A tyrosine on a surface helix marks this site on the target, an alpha/beta hydrolase. Small polar and aliphatic side chains surround it, and the flanking loops carry both acidic and basic groups.

Target sequence: MTRSQGSDIMRVLFAHGFEGGPDGSKPTYMRDVLGWDVTSPVMSDLGWSIEDQTEVLLKLIDNGEYDLVIGSSMGGLAAANASGMREDLAFKMVLIAPAFGLYNSWENLTEEELDSWREEGIRRYSGFELEIDLGWDFMEAARRMSWPEIKHRTTIIHGSKDDVVPLEVSQRVSEGSDLVDLVVIDDGHRMKECLSQLADIASSLMSC

Starting minibinder: MKTYTPTFRLYENRLDLNIYEDDDGIVTAELENEKGEEAVIEFDLDSYDHKVEGEISGMTEEHYDDIVILLTAFLRQ

A model of the two together, with the target as the first chain:
């Protein structure tokens, strides 16, 4: 027996979004309210690109055993990429407003702005609490890694009013895969109502 | 009136909370970290509208928004 199912604490790897951190409300709810065993890395430890963030997850899933990988926004895209690269591992996924289509939607840049970024090599990102320079490799990785093939049983939960990552990207992924179910809720990109659904979603996934 | 005393670890703080929920769904959450810094959040479970009094070092408006989301989920279970 490689591991016990359904009688032990849920082992979760959580991937936060681009402006998030490893100790926000989602991993805290999972740990302190649901009683799950949560590993929550700093997704930017190896760099900011989707390739760098996927590598953070790959190192963890190669060296640990998780029942569930849960990713939010860009962390959701990273989890989906990791799934595509590790078909033989046995985890399942919950993706919260995952950032599929990252290349086409990043800041809604014009072709002129993209050409300027490519030629100059660096573009400043200014978020609410984040001020960093992003190399053109960020967009090169995004171009290659915006639409990974998911190889694990997955539930996507996505808000119908999301004005950052349109629901359409999750509809496309779920329609393209028998492994992926989509749950739509009346919510925006903050996914304020998703926490209360995580236990039921996880329970449904684990009973497959 | 319902009361709760959870502890959560958020944003490099260990927050001890005293939470009071009245019959109309208005919540008062008193927060204290391990350094003794205090803040009070008053919010509405339905709208997420809130106001914050007091100050915990390093916490931003986005952190308090995120805490309200956490507390709403905690109270609705």
């Amino acid at each position: 027996m490689t591991r016990s199912q359904g009688s032990d604490i849920m082992r979760v790897l959580f991937a936060h979004g681009f402006e998030g951190g490893p100790d926000g409300s989602k991993p805290t709810y999972m740990r302190d309210v649901l009683g799950w065993d949560v590993t929550s890395p700093v997704m930017s430890d190896l760099g900011w690109s989707i390739e760098d963030q996927t590598e953070v997850l790959l190192k963890l899933i190669d060296n640990g055993e998780y029942d569930l990988v849960i990713g939010s926004s860009m962390g959701g895209l990273a989890a989906a990429n990791a799934s595509g690269m590790r078909e033989d591992l046995a985890f399942k996924m919950v993706l919260i407003a995952p950032a599929f289509g990252l290349y086409n939607s990043w800041e809604n840049l014009t072709e002129e702005e993209l050409d300027s970024w490519r030629e100059e090599g660096i573009r400043r990102y200014s978020g609410f609490e984040l001020e960093i320079d992003l190399g053109w490799d960020f967009m090169e990785a995004a171009r290659r890694m915006s639409w990974p093939e998911i190889k694990h049983r997955t539930t996507i939960i996505h808000g119908s009013k999301d004005d950052v990552v349109p629901l359409e990207v999750s509809q496309r992924v779920s329609e393209g895969s028998d492994l992926v179910d989509l749950v739509v809720i009346d919510d925006g990109h903050r996914m304020k109502e998703c926490l209360s659904q995580l236990a039921d979603i996880a329970s449904s996934l684990m009973s497959c | 009136m319902k009361t709760y005393t959870p502890t959560f670890r958020l944003y490099e703080n260990r927050l001890d909370l005293n939470i009071y929920e009245d019959d109309d769904g208005i919540v008062t959450a008193e927060l204290e970290n391990e350094k003794g810094e205090e803040a009070v959040i008053e919010f509405d479970l339905d709208s997420y509208d809130h106001k914050v009094e007091g100050e915990i070092s390093g916490m931003t408006e986005e952190h308090y928004d995120d805490i309200v989301i956490l507390l709403t989920a905690f109270l609705r279970q």

Every structure and binding effect described here is computed, and none has been measured. The binder lays its second strand and the following loop along the target from Asp23 to Val33, while its helix runs across the target's Tyr29 and reaches the loops bearing Phe128, Glu129, Arg190, Lys192 and Glu193. All substitutions are in the binder, each mutant being made from the best design so far and compared with it.

We begin with L10K/L70R. Leu10, on the second strand, rests against the target's Gly24 and Thr28, and Leu70, on the helix, against its Thr28 and Tyr29. Next to the starting design, this mutant is predicted to bind far worse. It finds no convincing docked arrangement. Both leucines cover an uncharged patch where a buried positive charge would probably be costly, though the pair's effects cannot be separated.

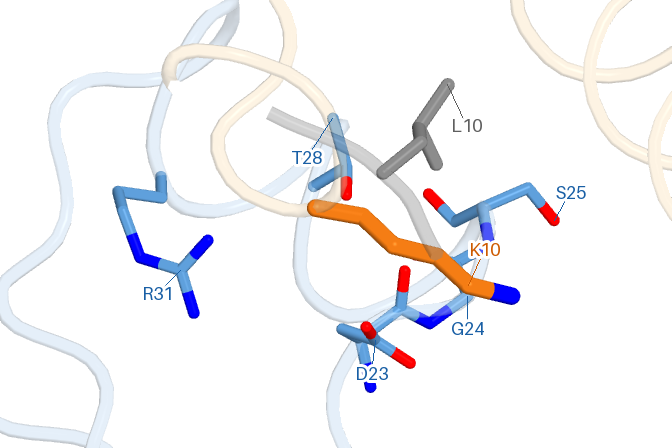
L10K laid onto the earlier pose near target Gly24, Ser25 and Thr28, with the old side chain gray, the new one orange and target residues blue. The close-ups each come from a single predicted structure, whose polar contacts are dashed; a bond that most other predictions lack is treated as absent in the text.

R76K changes a helix arginine that forms a salt bridge with the target's Glu193. Binding probably persists unchanged. Lysine makes the same bridge, so either positive group seems to serve, and the starting design stays.

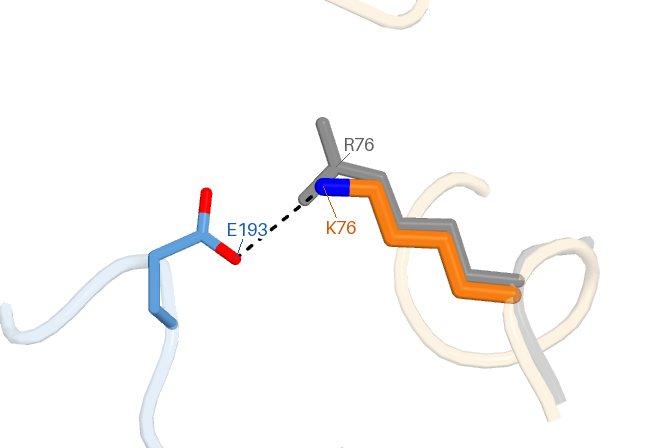
R76K beside the target's Glu193.

Y11R replaces the loop tyrosine that lies against the target's Gly24 and hydrogen-bonds through its main chain to Asp23. In silico, this should lower affinity sharply. The backbone-to-backbone bond survives, but the packing on Gly24 goes, as do the contacts of binder Glu12 with target Asp23 and binder Thr60 with target Glu129. New polar contacts elsewhere do not compensate. Glycine leaves a flat piece of backbone exposed, which a ring probably covers better than a flexible, charged chain.

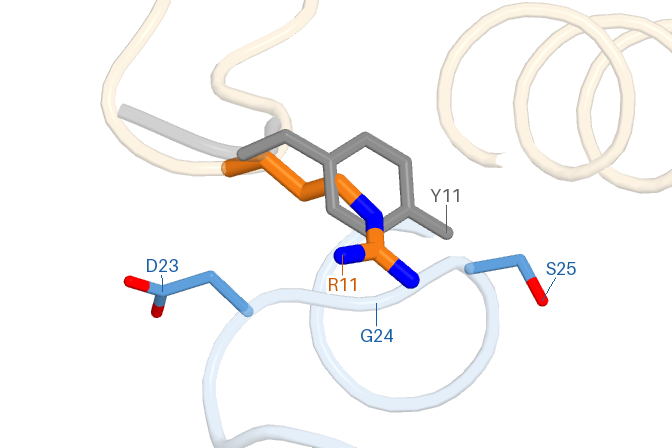
Y11R with target Asp23, Gly24 and Ser25.

Y48Q alters the sixth strand, where Tyr48 leans on the target's Lys192 and hydrogen-bonds to its Glu193. Probably, this leaves the binder holding the target more tightly. Glutamine keeps both interactions. Elsewhere, binder Arg9 gains a backbone hydrogen bond to target Asp32 and binder Ile69 reaches target Leu195, although binder Leu10 leaves Gly24. The slimmer side chain may let the binder settle more comfortably against this charged loop. Y48Q is carried forward into the new best design so far.

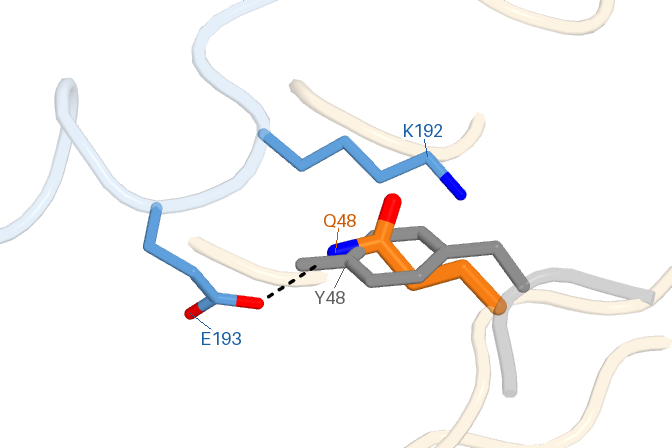
Y48Q against the target's Lys192 and Glu193.

E62R reverses a charge on the helix, where Glu62 packs against the target's Phe128 and now sits near the similarly charged Glu129. The substitution is predicted to weaken binding greatly. Arginine still touches Phe128, but the binder shifts and its Asp66 loses its hydrogen bonds to target Ser25. Removing an apparent repulsion is evidently not enough, perhaps because the target's Arg190 is also close by.

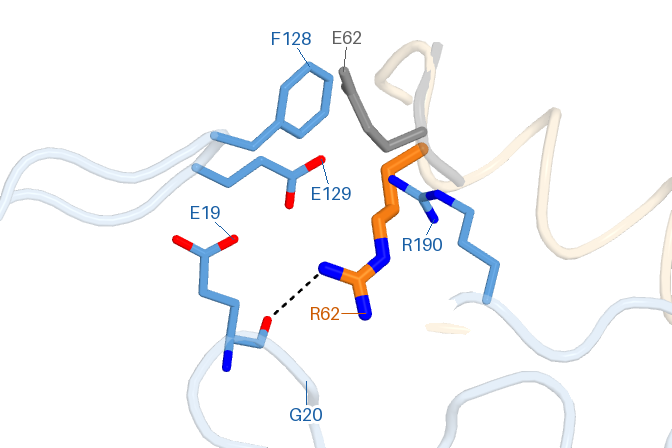
E62R among the target's Phe128, Glu129 and Arg190.

E62R/L70F combines that reversal beside the target's Phe128 with a ring in place of the leucine on its Thr28 and Tyr29. The mutant shows much poorer predicted binding, and no reliable pose emerges. Since E62R is so damaging alone, we learn little about phenylalanine at position 70.

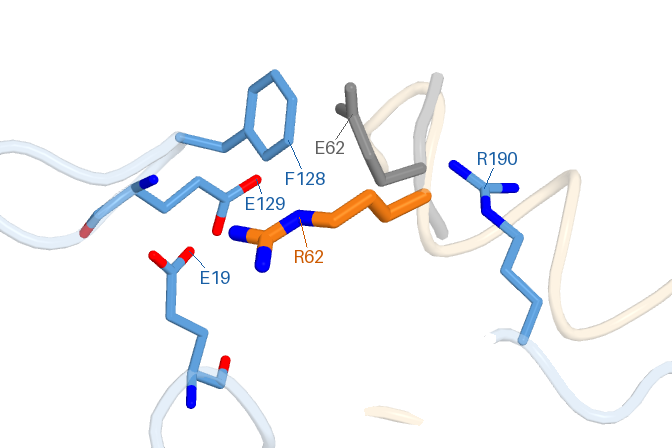
E62R superimposed on the earlier pose, near target Phe128, Glu129 and Arg190.

Y11F/H63K removes the hydroxyl from the ring over the target's Gly24 and replaces a helix histidine that has no steady partner. Compared with the best design so far, it is expected to bind about equally well. Phe11 keeps the tyrosine's contacts, suggesting that the ring is what matters. Lys63 forms a salt bridge with target Glu129 without evident benefit, and neither substitution is kept.

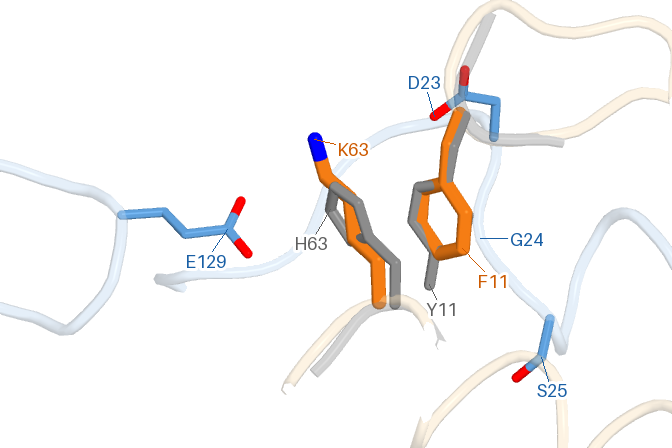
Y11F/H63K with target Asp23, Gly24, Ser25 and Glu129.

S47A/R76N changes a loop serine that only grazes the target's Lys192, together with the arginine paired with its Glu193. Binding probably deteriorates severely, and the model cannot place the binder with confidence. Asparagine is short and neutral, so loss of the salt bridge is a plausible cause, but a contribution from S47A cannot be excluded.

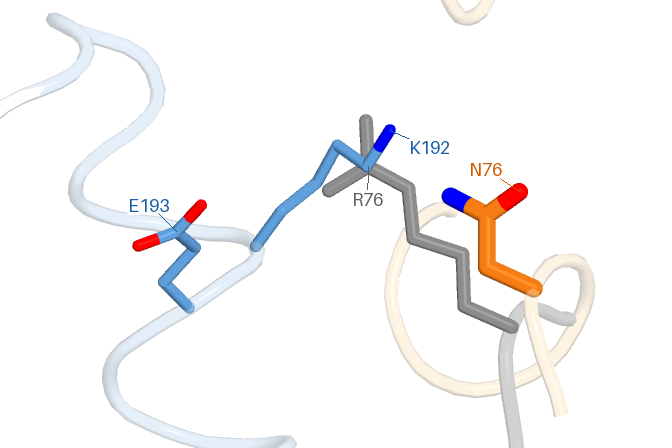
R76N near the target's Lys192 and Glu193.

I69F/A73I enlarges neighbors on one face of the helix. Ile69 touches the target's Lys192 and Leu195, and Ala73 fits against its Tyr29 and Leu195. In silico, affinity should fall steeply. No well-defined complex forms. The helix probably lies too close to the target to take this much extra bulk, though either substitution could be responsible.

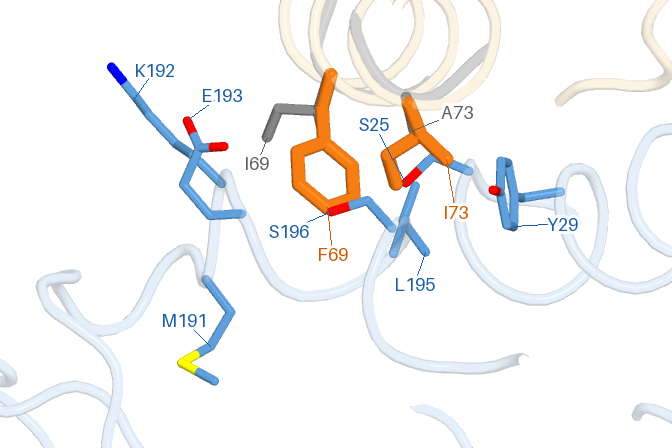
I69F/A73I laid onto the earlier pose, with target Tyr29, Lys192 and Leu195.

D65E lengthens a helix aspartate that pairs with the target's Arg190. It probably leaves the binder attached just as tightly. Glutamate holds the salt bridge and adds some packing against the arginine, so the pairing seems to tolerate either length. Asp65 stays.

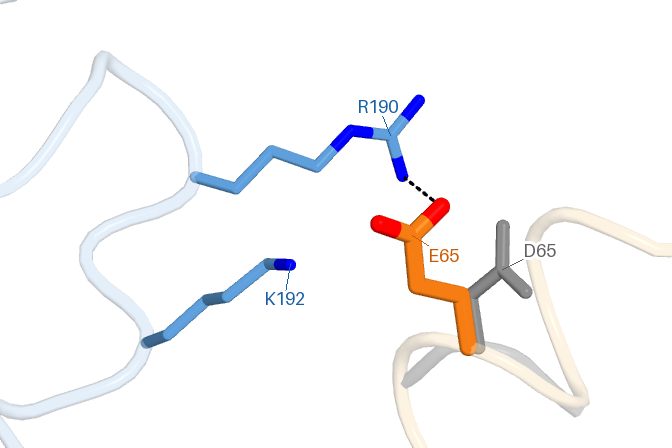
D65E next to the target's Arg190 and Lys192.

R9H sits on the second strand, where Arg9 uses its backbone to hydrogen-bond to the target's Thr28 and Asp32. It has essentially no predicted effect on binding. Histidine preserves those bonds and adds its own to Asp32, while binder Ile69 slips off target Leu195. The main chain appears to do most of the work here, and the substitution is not retained.

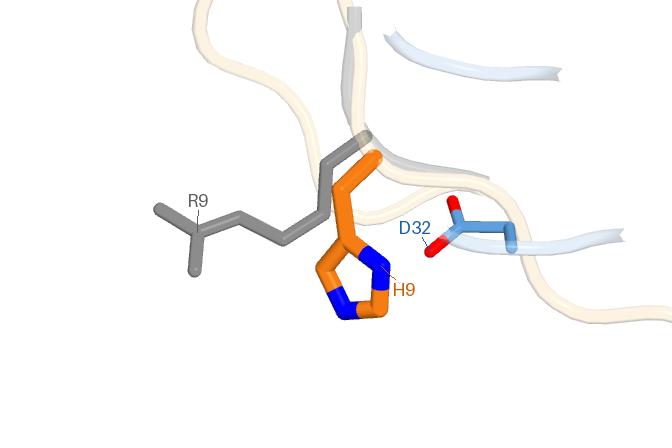
R9H beside the target's Asp32.

R76K comes up again, now alongside Gln48, at the arginine that bridges to the target's Glu193. The mutant shows unchanged binding in the prediction. Lysine keeps the bridge, and binder Leu70 picks up a contact with target Ser25. Charge again seems to be the requirement, and Arg76 remains.

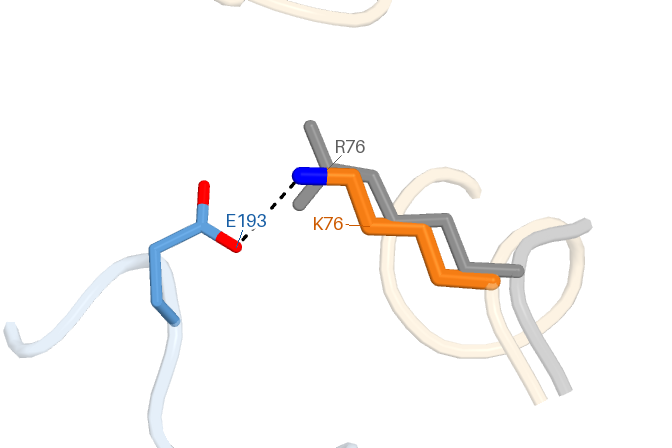
R76K and the target's Glu193.

F8Y/H63K adds a hydroxyl to the strand phenylalanine lying on the target's Thr28, Asp32 and Val33, and again swaps the unpartnered helix histidine. Against the best design so far, it is modelled to bind worse. Tyr8 loses Val33, and Lys63 hardly reaches target Glu129. Binder Arg9 and Ile69 also lose contacts, while Leu10 and Leu70 gain some. H63K was tolerated with Y11F, so suspicion falls on a polar hydroxyl near the valine, although F8Y is not tested alone.

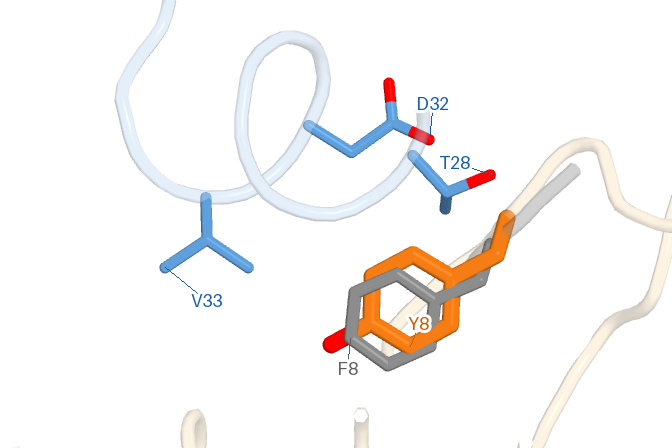
F8Y against the target's Thr28, Asp32 and Val33.

E62R/F74A pairs the charge reversal beside the target's Phe128 with removal of a helix ring that now only brushes its Tyr29 and Val33. Binding probably becomes far weaker, with no trustworthy placement of the binder. E62R could account for that by itself, leaving the role of Phe74 open.

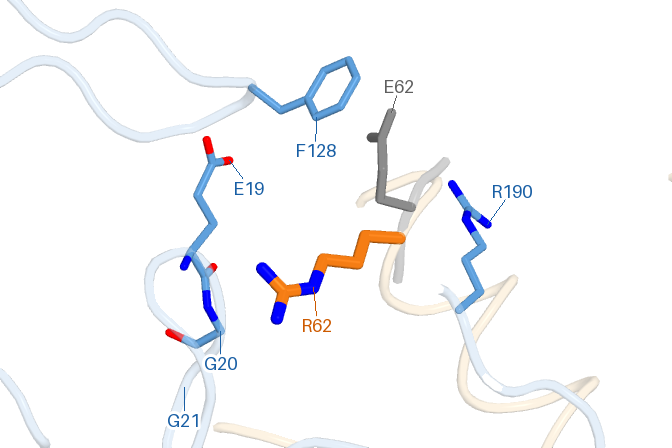
E62R overlaid on the earlier pose, near target Phe128 and Arg190.

L10I/E12G changes the strand leucine, by now touching only the target's Thr28, and a loop glutamate whose backbone bonds to its Asp23. In silico, the pair should raise affinity. Ile10 spreads across the target's Gly24, Ser25 and Thr28, and Gly12 keeps the bond to Asp23. Binder Arg9 gains a salt bridge with target Asp32, while binder Tyr11 gives up part of its hydrogen bonding to Asp23. Isoleucine may fit the shallow surface better, and glycine may ease the loop or remove an acid near Asp23, but the credit cannot be divided. Both are carried forward into the new best design so far.

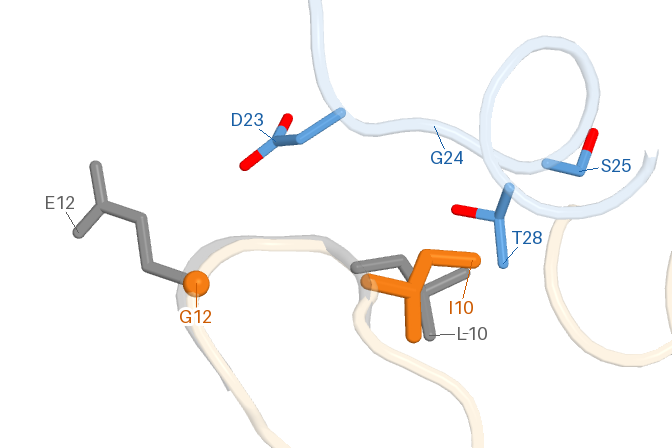
L10I/E12G along the target's Asp23, Gly24, Ser25 and Thr28.

E62R is tried in this background, where Glu62 packs on the target's Phe128 and forms a salt bridge with its Arg190. It probably leaves the binder holding less tightly. Arginine retains the packing but puts a positive charge next to Arg190, a likely repulsion that fits the earlier results at this position.

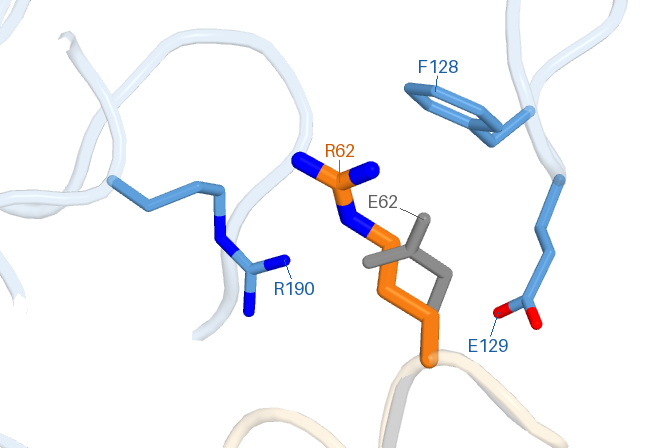
E62R with the target's Phe128, Glu129 and Arg190.

Y11F/R76K changes the ring lying on the target's Asp23 and Gly24 and the arginine paired with its Glu193. It makes no real difference to computed binding. Both new residues keep the old contacts, and binder Gln48 adds a hydrogen bond to the backbone of target Lys192. A ring and a positive charge apparently suffice, and the best design so far stands.

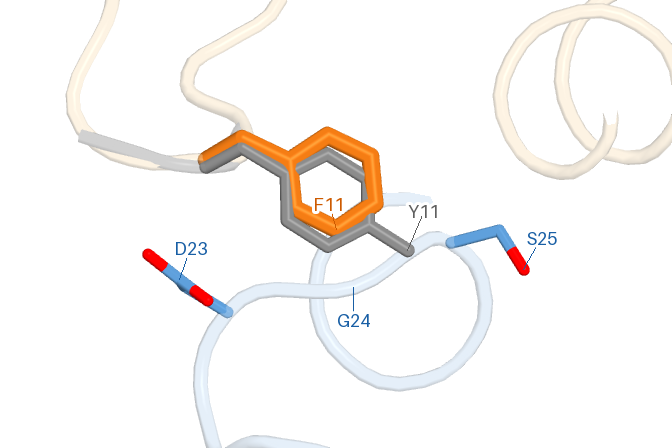
Y11F over the target's Asp23, Gly24 and Ser25.

L70M replaces the helix leucine seated on the target's Thr28 and Tyr29. The mutant shows poorer predicted binding. Yet methionine keeps both contacts and reaches target Ser25, while binder Ile69 and Ala73 newly touch target Arg190 and Ser196, respectively. The contacts do not explain the loss, though ordering a more flexible side chain may carry a cost.

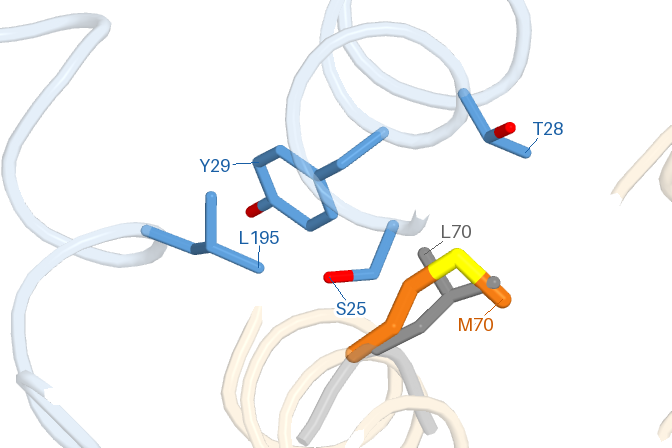
L70M among the target's Ser25, Thr28, Tyr29 and Leu195.

The best design overall therefore carries L10I/E12G/Y48Q. It has a confidently modelled interface and is predicted to bind far better than the start.

Final sequence: MKTYTPTFRIYGNRLDLNIYEDDDGIVTAELENEKGEEAVIEFDLDSQDHKVEGEISGMTEEHYDDIVILLTAFLRQ

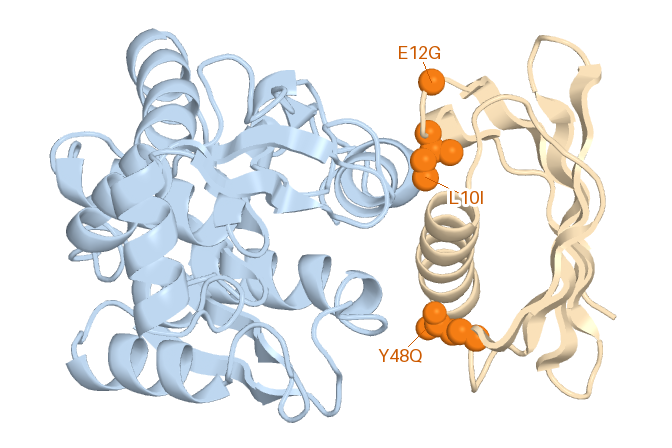
The final complex, with the target pale blue, the binder pale orange and the side chains that differ from the start as orange spheres.

For this target, the predictions favor a closely fitted nonpolar center on the binder: phenylalanine at 8 against the target's Val33, isoleucine at 10 on its Gly24, Ser25 and Thr28, and leucine at 70 on its Thr28 and Tyr29, with Ile69 and Ala73 alongside. Binder positions 9, 11 and 12 supply backbone hydrogen bonds to the target's Asp23, Thr28 and Asp32. Position 11 prefers an aromatic ring, and glycine at 12 is favored in company with Ile10.

Around that center, they favor glutamine at 48 and arginine or lysine at 76 for the target's Glu193, acidic residues at 62 and 65 near its Arg190, and keeping Asp66 bonded to its Ser25. They argue against arginine at 11 or 62 and methionine at 70. With less certainty, because these were changed in pairs, they also disfavor positive charges at 10 and 70, extra bulk at 69 and 73, a hydroxyl at 8 and loss of the charge at 76.